Mutations in a nanobody directed at Rhodopseudomonas BLUF

A glutamate at the very end of the target chain marked one edge of the site on BLUF, from Rhodopseudomonas. The rest lay on the preceding helix and the neighbouring strands, where charged residues bordered a hydrophobic patch. All structures and outcomes described here were computed rather than measured.

Target sequence: MPERHYRCVYWSRQRMEGGPEQVAAEIESILSAARRNNPHLGITGALAIGRGVFAQLLEGKRYAVEMVFEKIQRDERHGEVQVLAFGPADERAFPHWPMARLEPGSDDQVRIVPIGDDTDVGATHPEARRLLDIVRALATE

Starting nanobody, numbered sequentially rather than by an antibody scheme: DVQLQASGGGSVQAGGSLRLSCVASQNVSSLIAVGWYRQVPGSQRERVALIVDGLTIYAGSVEGRFTISRDNAKNSIYLQMNNLKPEDSAVYYCRAFSSTVYWGQGTQVTVSS

This is the structural model for those sequences.
Amino acid sequence: MPERHYRCVYWSRQRMEGGPEQVAAEIESILSAARRNNPHLGITGALAIGRGVFAQLLEGKRYAVEMVFEKIQRDERHGEVQVLAFGPADERAFPHWPMARLEPGSDDQVRIVPIGDDTDVGATHPEARRLLDIVRALATE
Amino acid sequence: DVQLQASGGGSVQAGGSLRLSCVASQNVSSLIAVGWYRQVPGSQRERVALIVDGLTIYAGSVEGRFTISRDNAKNSIYLQMNNLKPEDSAVYYCRAFSSTVYWGQGTQVTVSS
Repeated sequence: MPERHYRCVYWSRQRMEGGPEQVAAEIESILSAARRNNPHLGITGALAIGRGVFAQLLEGKRYAVEMVFEKIQRDERHGEVQVLAFGPADERAFPHWPMARLEPGSDDQVRIVPIGDDTDVGATHPEARRLLDIVRALATE
Repeated sequence: DVQLQASGGGSVQAGGSLRLSCVASQNVSSLIAVGWYRQVPGSQRERVALIVDGLTIYAGSVEGRFTISRDNAKNSIYLQMNNLKPEDSAVYYCRAFSSTVYWGQGTQVTVSS
């Protein structure tokens, strides 16, 4: 079989200046860059966004995940980066998304916003639910 | 509503150990997150350790020394504190999150030199 994929899960504290509109624009810039760059590295993943908090899952070949994560650690738009999980994974959690944006859906479901279309995934996507739970728990501190 | 009862605080010499316990009024397995926070007078309450969907998050100052755990059968959350330092002295609070945040009563931990 091919080499195993690696998965990195981390959370971080947002460090973005300005009002809500400026913060939203910075977040869109992060997502756009990931969606543009990740396919070239074979990276897929998801970003959950809470009030002042990020949680992200990255997956792909080990060298690519490590390289992207090192760039993420240097990004001044967040700090307090803490790895929650890093290791091999047999299957991708987000195989169709270079960087999915995760939002709460209707009726406590998870919504993935990959490319202009909205699709609720609900509780059947445990990794998406986990990322949202992380940001919700940390944002209420 | 989730009611939380914290216990296990006390006085200990530096280098010693304590184990905090927090009993929840409902199944801890149904809570999204459970954890321990601490506060010294004049400071903000800070996260010590948190469990979210099976992942643990520790404050950097306690990592390697403290271990959070959960016992679903006893509806309890624990904090094992080893190699305690005077700067660990604080009131410790257990916290649960589901749809809202719930706090327990504090338990005092005092670490003397």

In the starting model, the nanobody's CDR2 covered the patch formed by target Trp11, Leu84, Ile134 and Leu138, while CDR3 met the end of the helix. Framework residues Tyr37 and Arg47 held the target's terminal Glu141 through a hydrogen bond and a salt bridge, respectively. Each variant was made by mutating the best nanobody so far, called the parent, and was compared with it.

The first variant had asparagine in place of Arg95 and glutamate in place of Phe97, both in CDR3. Arg95 had hydrogen-bonded to target Thr140, and Phe97 had rested on target Arg136, Ala137 and Thr140. The variant ranked far worse and could not be placed reliably on the target. Losing both the arginine's reach and the aromatic surface may have loosened CDR3.

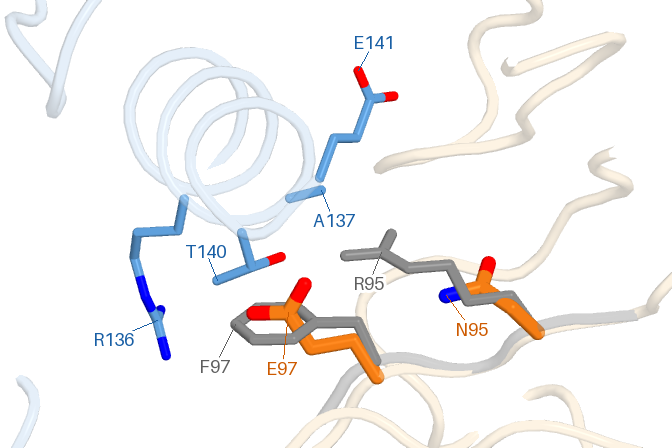
Asparagine 95 and glutamate 97 (orange) laid onto the parent's pose, with the old side chains in gray and target Arg136, Ala137, Thr140 and Glu141 in blue. Throughout, dashed lines are the polar contacts of just the one model drawn; the text counts only contacts that most of the models share.

Next came tyrosine in place of Ile32, a CDR1 residue lying against target Asp133, and methionine in place of Thr56, which grazed target Leu84 from CDR2. The pair was predicted to impair binding greatly. No dependable pose emerged, so crowding of the helix by the larger tyrosine was only a possibility.

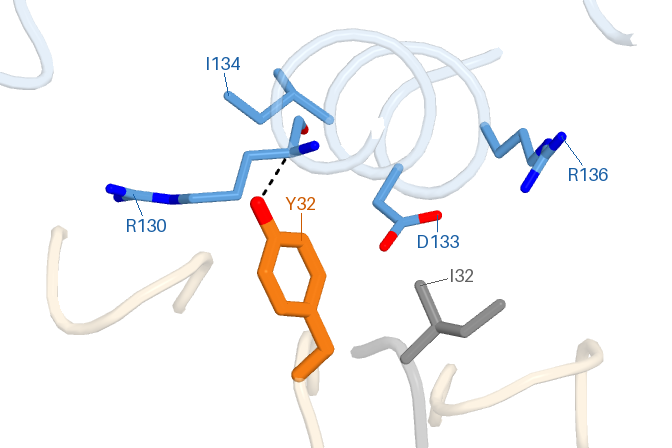
Tyrosine in place of Ile32, near target Arg130, Asp133 and Ile134.

Tyrosine in place of Phe97 was combined with asparagine in place of Val101. Within CDR3, the phenylalanine had covered the end of the target helix, whereas the valine had scarcely reached target Thr140. This variant ranked better and became the parent. Tyr97 kept the ring's contacts, and Asn101 hydrogen-bonded to the backbone of Thr140. Binder Arg95 gave up its own bond to that backbone and gained contact with target Glu141. An amide probably suited the exposed backbone better than valine, although neither mutation was tested alone.

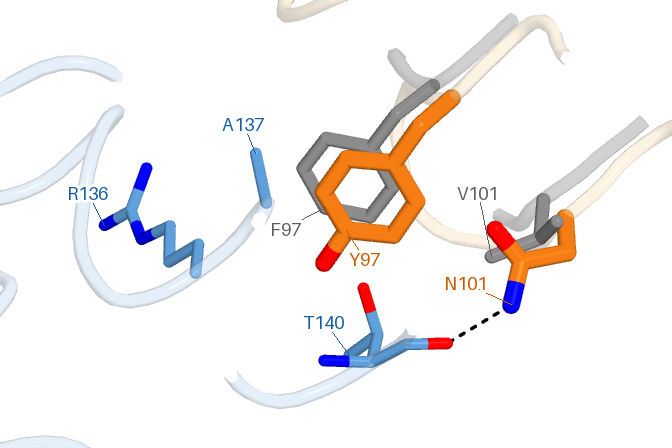
Binder tyrosine 97 and asparagine 101, with target Arg136, Ala137 and Thr140.

The new parent received proline in place of Ile32, which touched target Asp133, and tyrosine in place of Leu50, a CDR2 residue in faint contact with target Ala137 and Leu138. The result ranked far worse, with no trustworthy pose. Proline may have distorted CDR1, or the tyrosine may have lacked room.

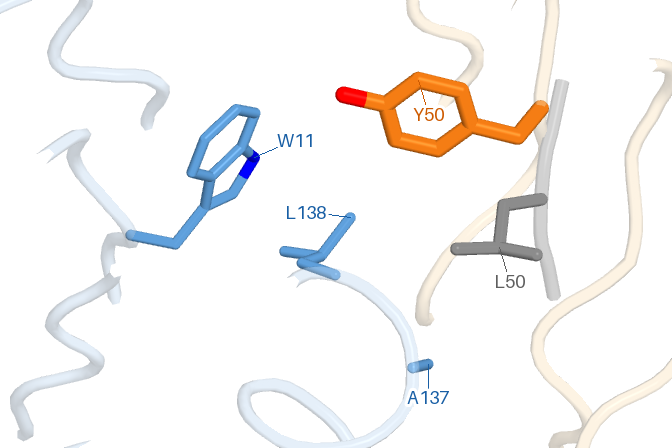
Tyrosine in place of Leu50, near target Trp11, Ala137 and Leu138.

Arginine in place of Ile32 accompanied leucine in place of Arg95. The isoleucine had met target Asp133, while Arg95 in this parent hydrogen-bonded to target Thr140 and the Ala137 backbone and lay against Glu141. Predicted binding fell sharply, and the model settled on no clear arrangement. Leucine's side chain cannot form hydrogen bonds, and any attraction between Arg32 and Asp133 apparently did not compensate.

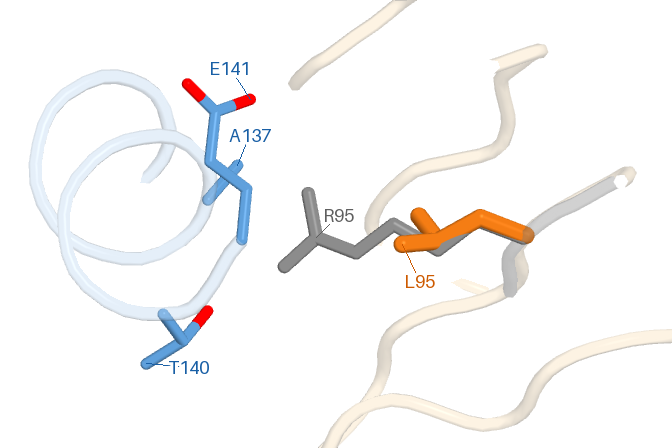
Leucine in place of Arg95, laid onto the parent's pose beside target Ala137, Thr140 and Glu141.

A CDR2 variant carried leucine in place of Val52 and glutamate in place of Asp53. Val52 had sat against target Asp133, Ile134 and Ala137. Asp53 had made a backbone hydrogen bond to target Arg130, close to the like charge of Asp133. The variant ranked far worse. In a shifted pose, Leu52 met target Ile134 and Leu138 and Glu53 formed a salt bridge with Arg130, but binder Tyr37 and Arg47 lost contacts with target Glu141. The longer side chains may have displaced the nanobody at a cost the salt bridge could not repay.

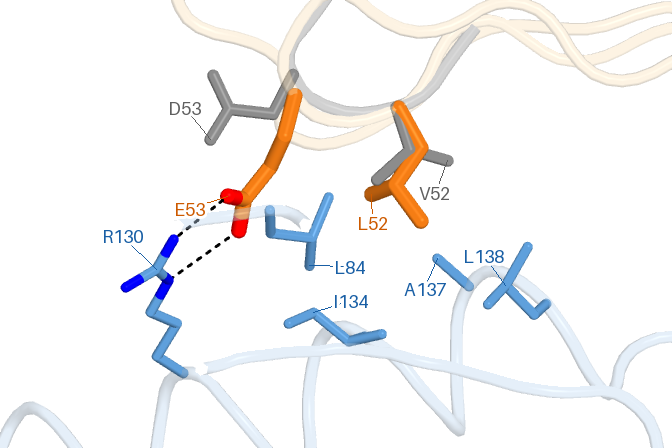
Binder leucine 52 and glutamate 53 near target Arg130, Ile134 and Leu138, with the parent laid onto the new pose.

Tyrosine in place of Val52 and serine in place of Arg95 altered the packing around target Ile134 and the residue bonded to target Ala137 and Thr140. This combination also ranked far worse. Its pose was uncertain, but a bulky ring against the helix and a serine too short to reach were both plausible causes.

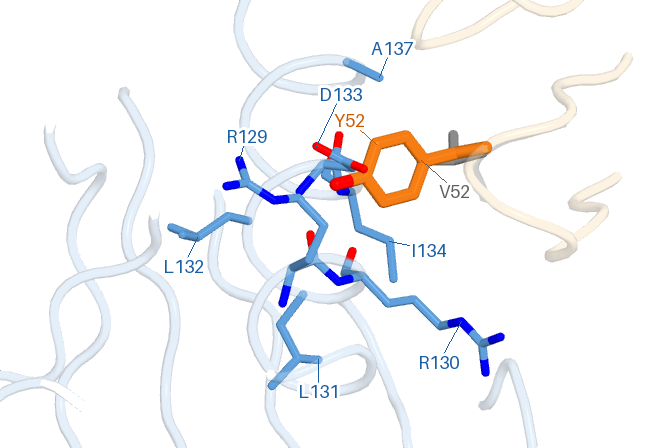
Tyrosine in place of Val52, laid onto the parent's pose beside target Asp133, Ile134 and Ala137.

Methionine in place of Leu55, which touched target Leu84 and Arg130 from CDR2, was paired with tryptophan in place of Arg95, the partner of target Thr140. Binding was predicted to be greatly impaired, and no reliable complex was obtained. A rigid indole probably could not reproduce the bonds of the flexible arginine, though methionine's share remained unknown.

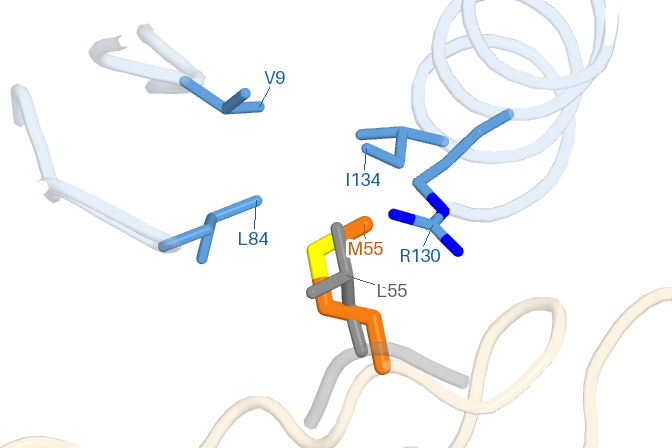
Methionine in place of Leu55, laid onto the parent's pose beside target Leu84 and Arg130.

Another variant had leucine in place of Tyr58, which only brushed target Gln82 from CDR2, and tyrosine in place of Arg95 at the end of the target helix. It ranked far worse and lacked a credible pose. Because Tyr58 made so little contact, the loss of the arginine's hydrogen bonds seemed the likelier cause.

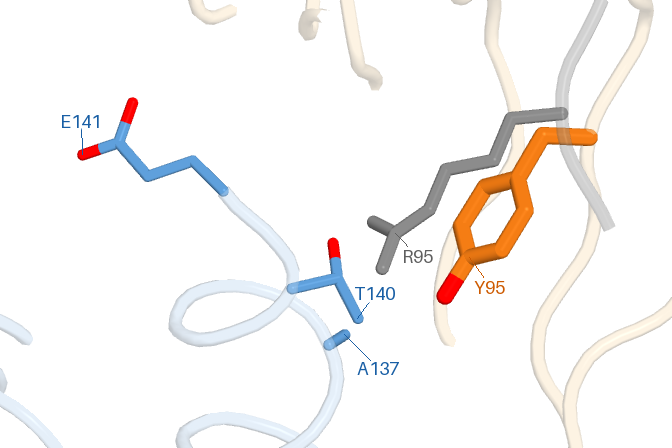
Tyrosine in place of Arg95, near target Ala137, Thr140 and Glu141.

Lysine was then introduced in place of both Arg95 and Asn101, which had each hydrogen-bonded to target Thr140. These mutations were predicted to impair binding severely, and the nanobody's position was unresolved. Lysine kept the charge at position 95, suggesting that arginine's branched hydrogen-bonding group, the amide at 101, or both mattered more than charge alone.

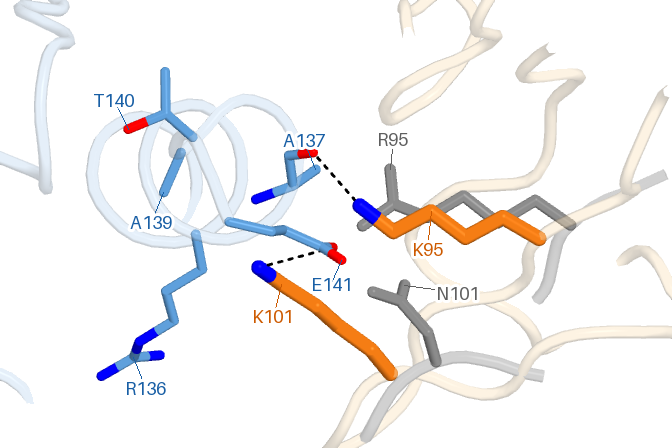
Binder lysines 95 and 101, with target Ala137, Thr140 and Glu141.

Valine in place of Ile32 shortened the side chain facing target Asp133, while phenylalanine in place of Arg95 changed the one bonded to target Ala137 and Thr140. The ranking was far worse, again without a convincing pose. Phenylalanine offered the target no polar group, a probable drawback, although the milder valine mutation could not be cleared.

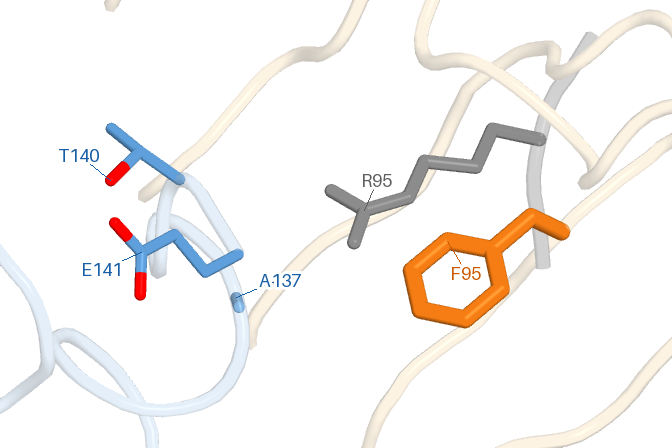
Phenylalanine in place of Arg95, near target Ala137, Thr140 and Glu141.

Leucine was next put in place of both Val52 and Tyr97, which between them had covered the target helix from Asp133 to Thr140. This variant ranked far worse. Leu52 no longer touched Asp133, Leu97 did not reach Thr140, and the pose moved. Binder Asp53 gained a salt bridge with target Arg130, but Tyr37 and Arg47 lost contacts with target Glu141. The same losses in both Leu52 variants pointed to extra bulk there as a cause of the shift.

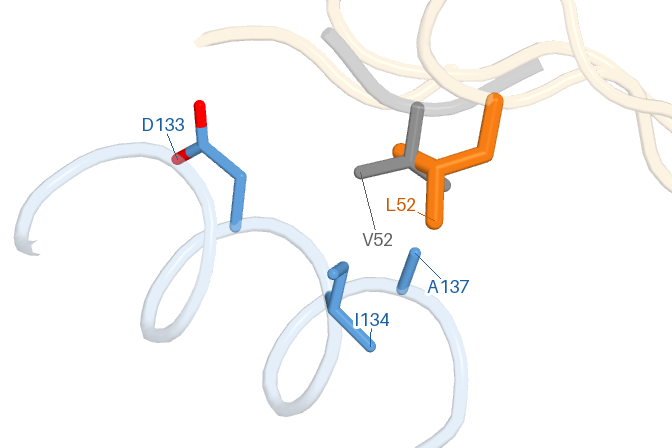
Leucine in place of Val52, near target Asp133, Ile134 and Ala137.

Valine in place of Ala33, a CDR1 residue just within reach of target Ala137, came with phenylalanine in place of Ile57, a CDR2 residue resting on target Leu84 and Leu138. The variant ranked worse, though less drastically. Val33 pressed against Ala137, and Phe57 met target Trp11, Gln82 and Leu84 but left Leu138. The pose shifted, and binder Asp53 lost its backbone bond to target Arg130. The larger residues seemed to fit only by moving the nanobody.

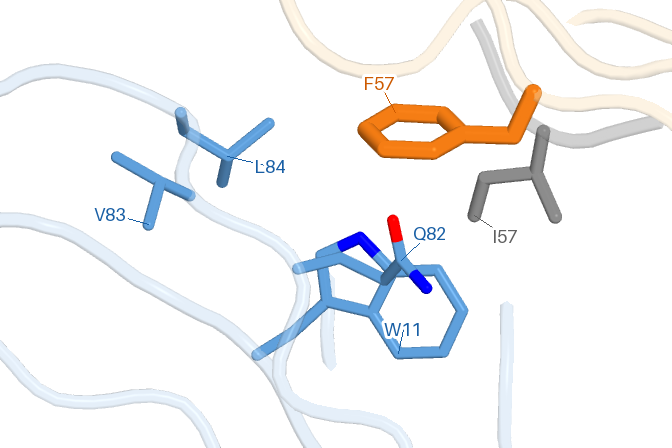
Phenylalanine in place of Ile57 near target Trp11, Gln82 and Leu84, with the parent laid onto the new pose.

Isoleucine in place of Leu55, beside target Leu84 and Arg130, was tested with tyrosine in place of Asn101, which bonded to the backbone of target Thr140. Predicted binding was much impaired, and no pose could be trusted. Removal of the amide may have been responsible, as may the different branching at position 55.

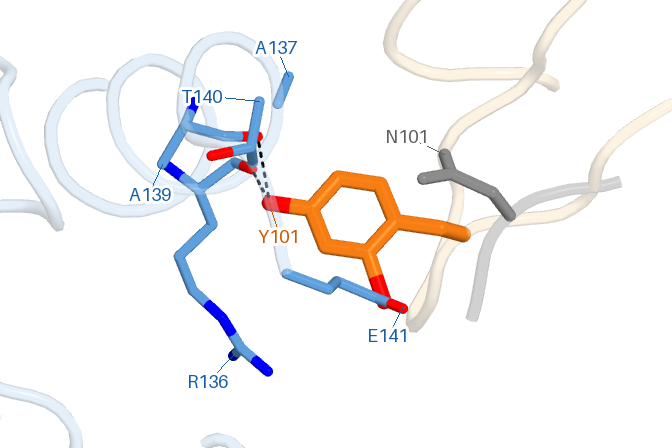
Tyrosine in place of Asn101, near target Arg136, Thr140 and Glu141.

Tyrosine in place of Asp53 and methionine in place of Leu55 changed CDR2 residues that both touched target Arg130. Together they ranked far worse. Tyr53 lay against target Arg130 and Ile134, Met55 contacted target Leu84 and Ala85 but not Arg130, and binder Val52 lost target Asp133. These modest changes did not explain so large a decline.

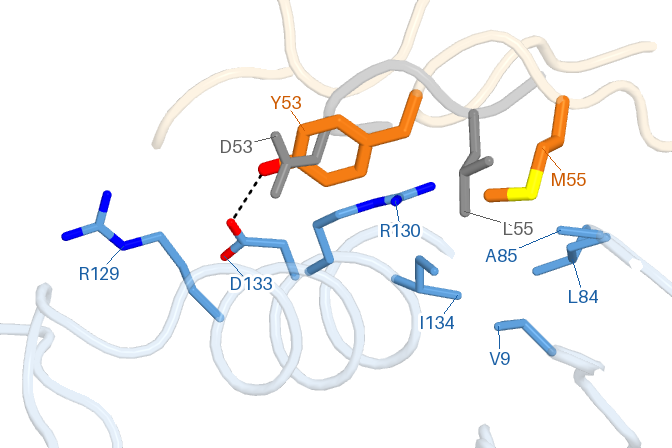
Binder tyrosine 53 and methionine 55, with target Leu84, Ala85, Arg130 and Ile134.

Serine in place of Arg95 was tried with tryptophan in place of Tyr97. The old residues had supplied hydrogen bonds and packing around target Ala137 and Thr140. The variant ranked far worse and gave no well-defined complex. A larger ring apparently could not stand in for the arginine's bonds, and may itself have fitted poorly.

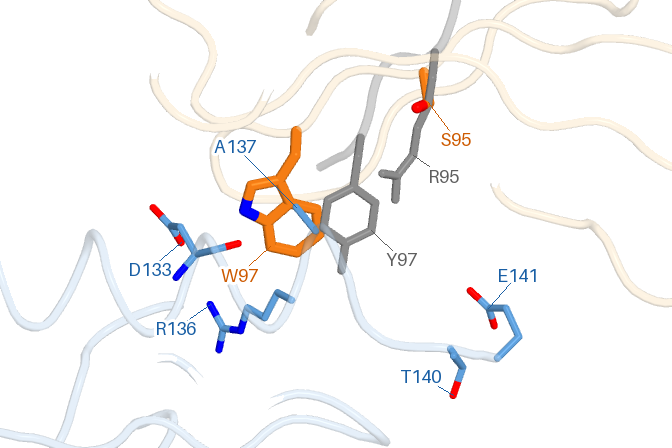
Binder serine 95 and tryptophan 97, with target Arg136, Ala137 and Thr140.

Aspartate in place of Leu55, which had lain against target Leu84 and Arg130, was combined with tyrosine in place of Thr56, at the fringe of Leu84. The mutations were predicted to improve binding and were kept. Asp55 retained contact with Leu84 and formed a salt bridge with Arg130, while binder Asp53 lost its backbone bond and packing with that arginine. Tyr56 still only grazed Leu84. Charge pairing was the likeliest source of the gain, although the aspartate was not tested alone.

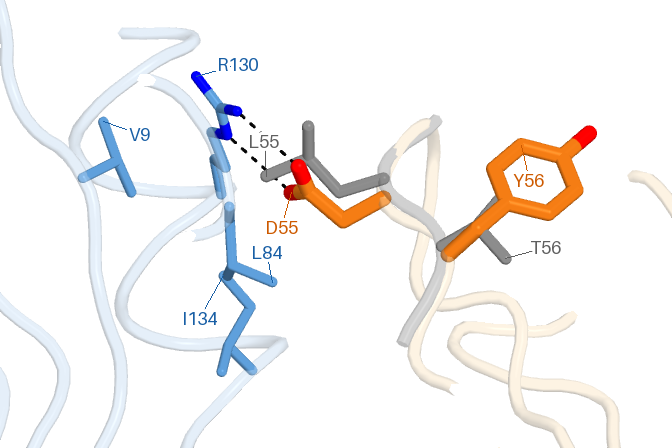
Binder aspartate 55 and tyrosine 56, with target Leu84, Arg130 and Ile134.

This variant, carrying Asp55, Tyr56, Tyr97 and Asn101, was the best overall. It ranked far better than the starting nanobody, and its interface was predicted with confidence.

Final sequence: DVQLQASGGGSVQAGGSLRLSCVASQNVSSLIAVGWYRQVPGSQRERVALIVDGDYIYAGSVEGRFTISRDNAKNSIYLQMNNLKPEDSAVYYCRAYSSTNYWGQGTQVTVSS

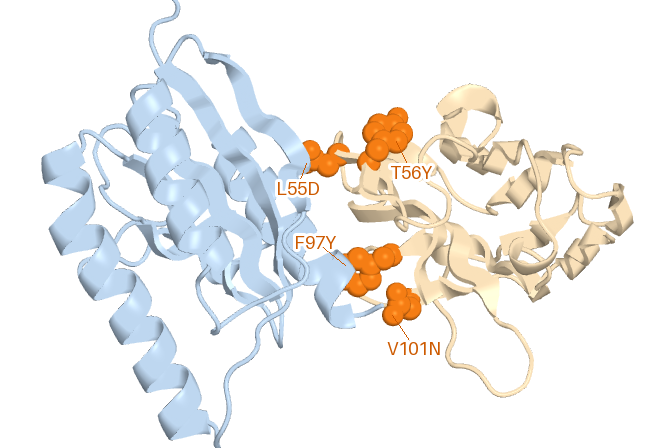
The final complex, with the target pale blue, the nanobody pale orange and the mutated side chains as orange spheres.

The predictions favored a binder with polar contacts on both sides of a hydrophobic centre. At the target's terminus, this meant binder Tyr37 and Arg47 holding Glu141, arginine at 95 bonding to Ala137 and Thr140, an aromatic ring at 97, and a small amide at 101 for the Thr140 backbone. In the centre, compact aliphatic residues were preferred, with binder Ile32 and Val52 against the helix and Ile57 on target Trp11, Leu84 and Leu138. On the far side, an acid at binder position 55 suited target Arg130.

The predictions argued against replacing Arg95 or Ile32, since every such variant lost a reliable pose, though each also carried another mutation. They likewise disfavored added bulk at binder positions 50, 52, 53 and 57, and a salt bridge to Arg130 gained at the expense of the framework's hold on Glu141.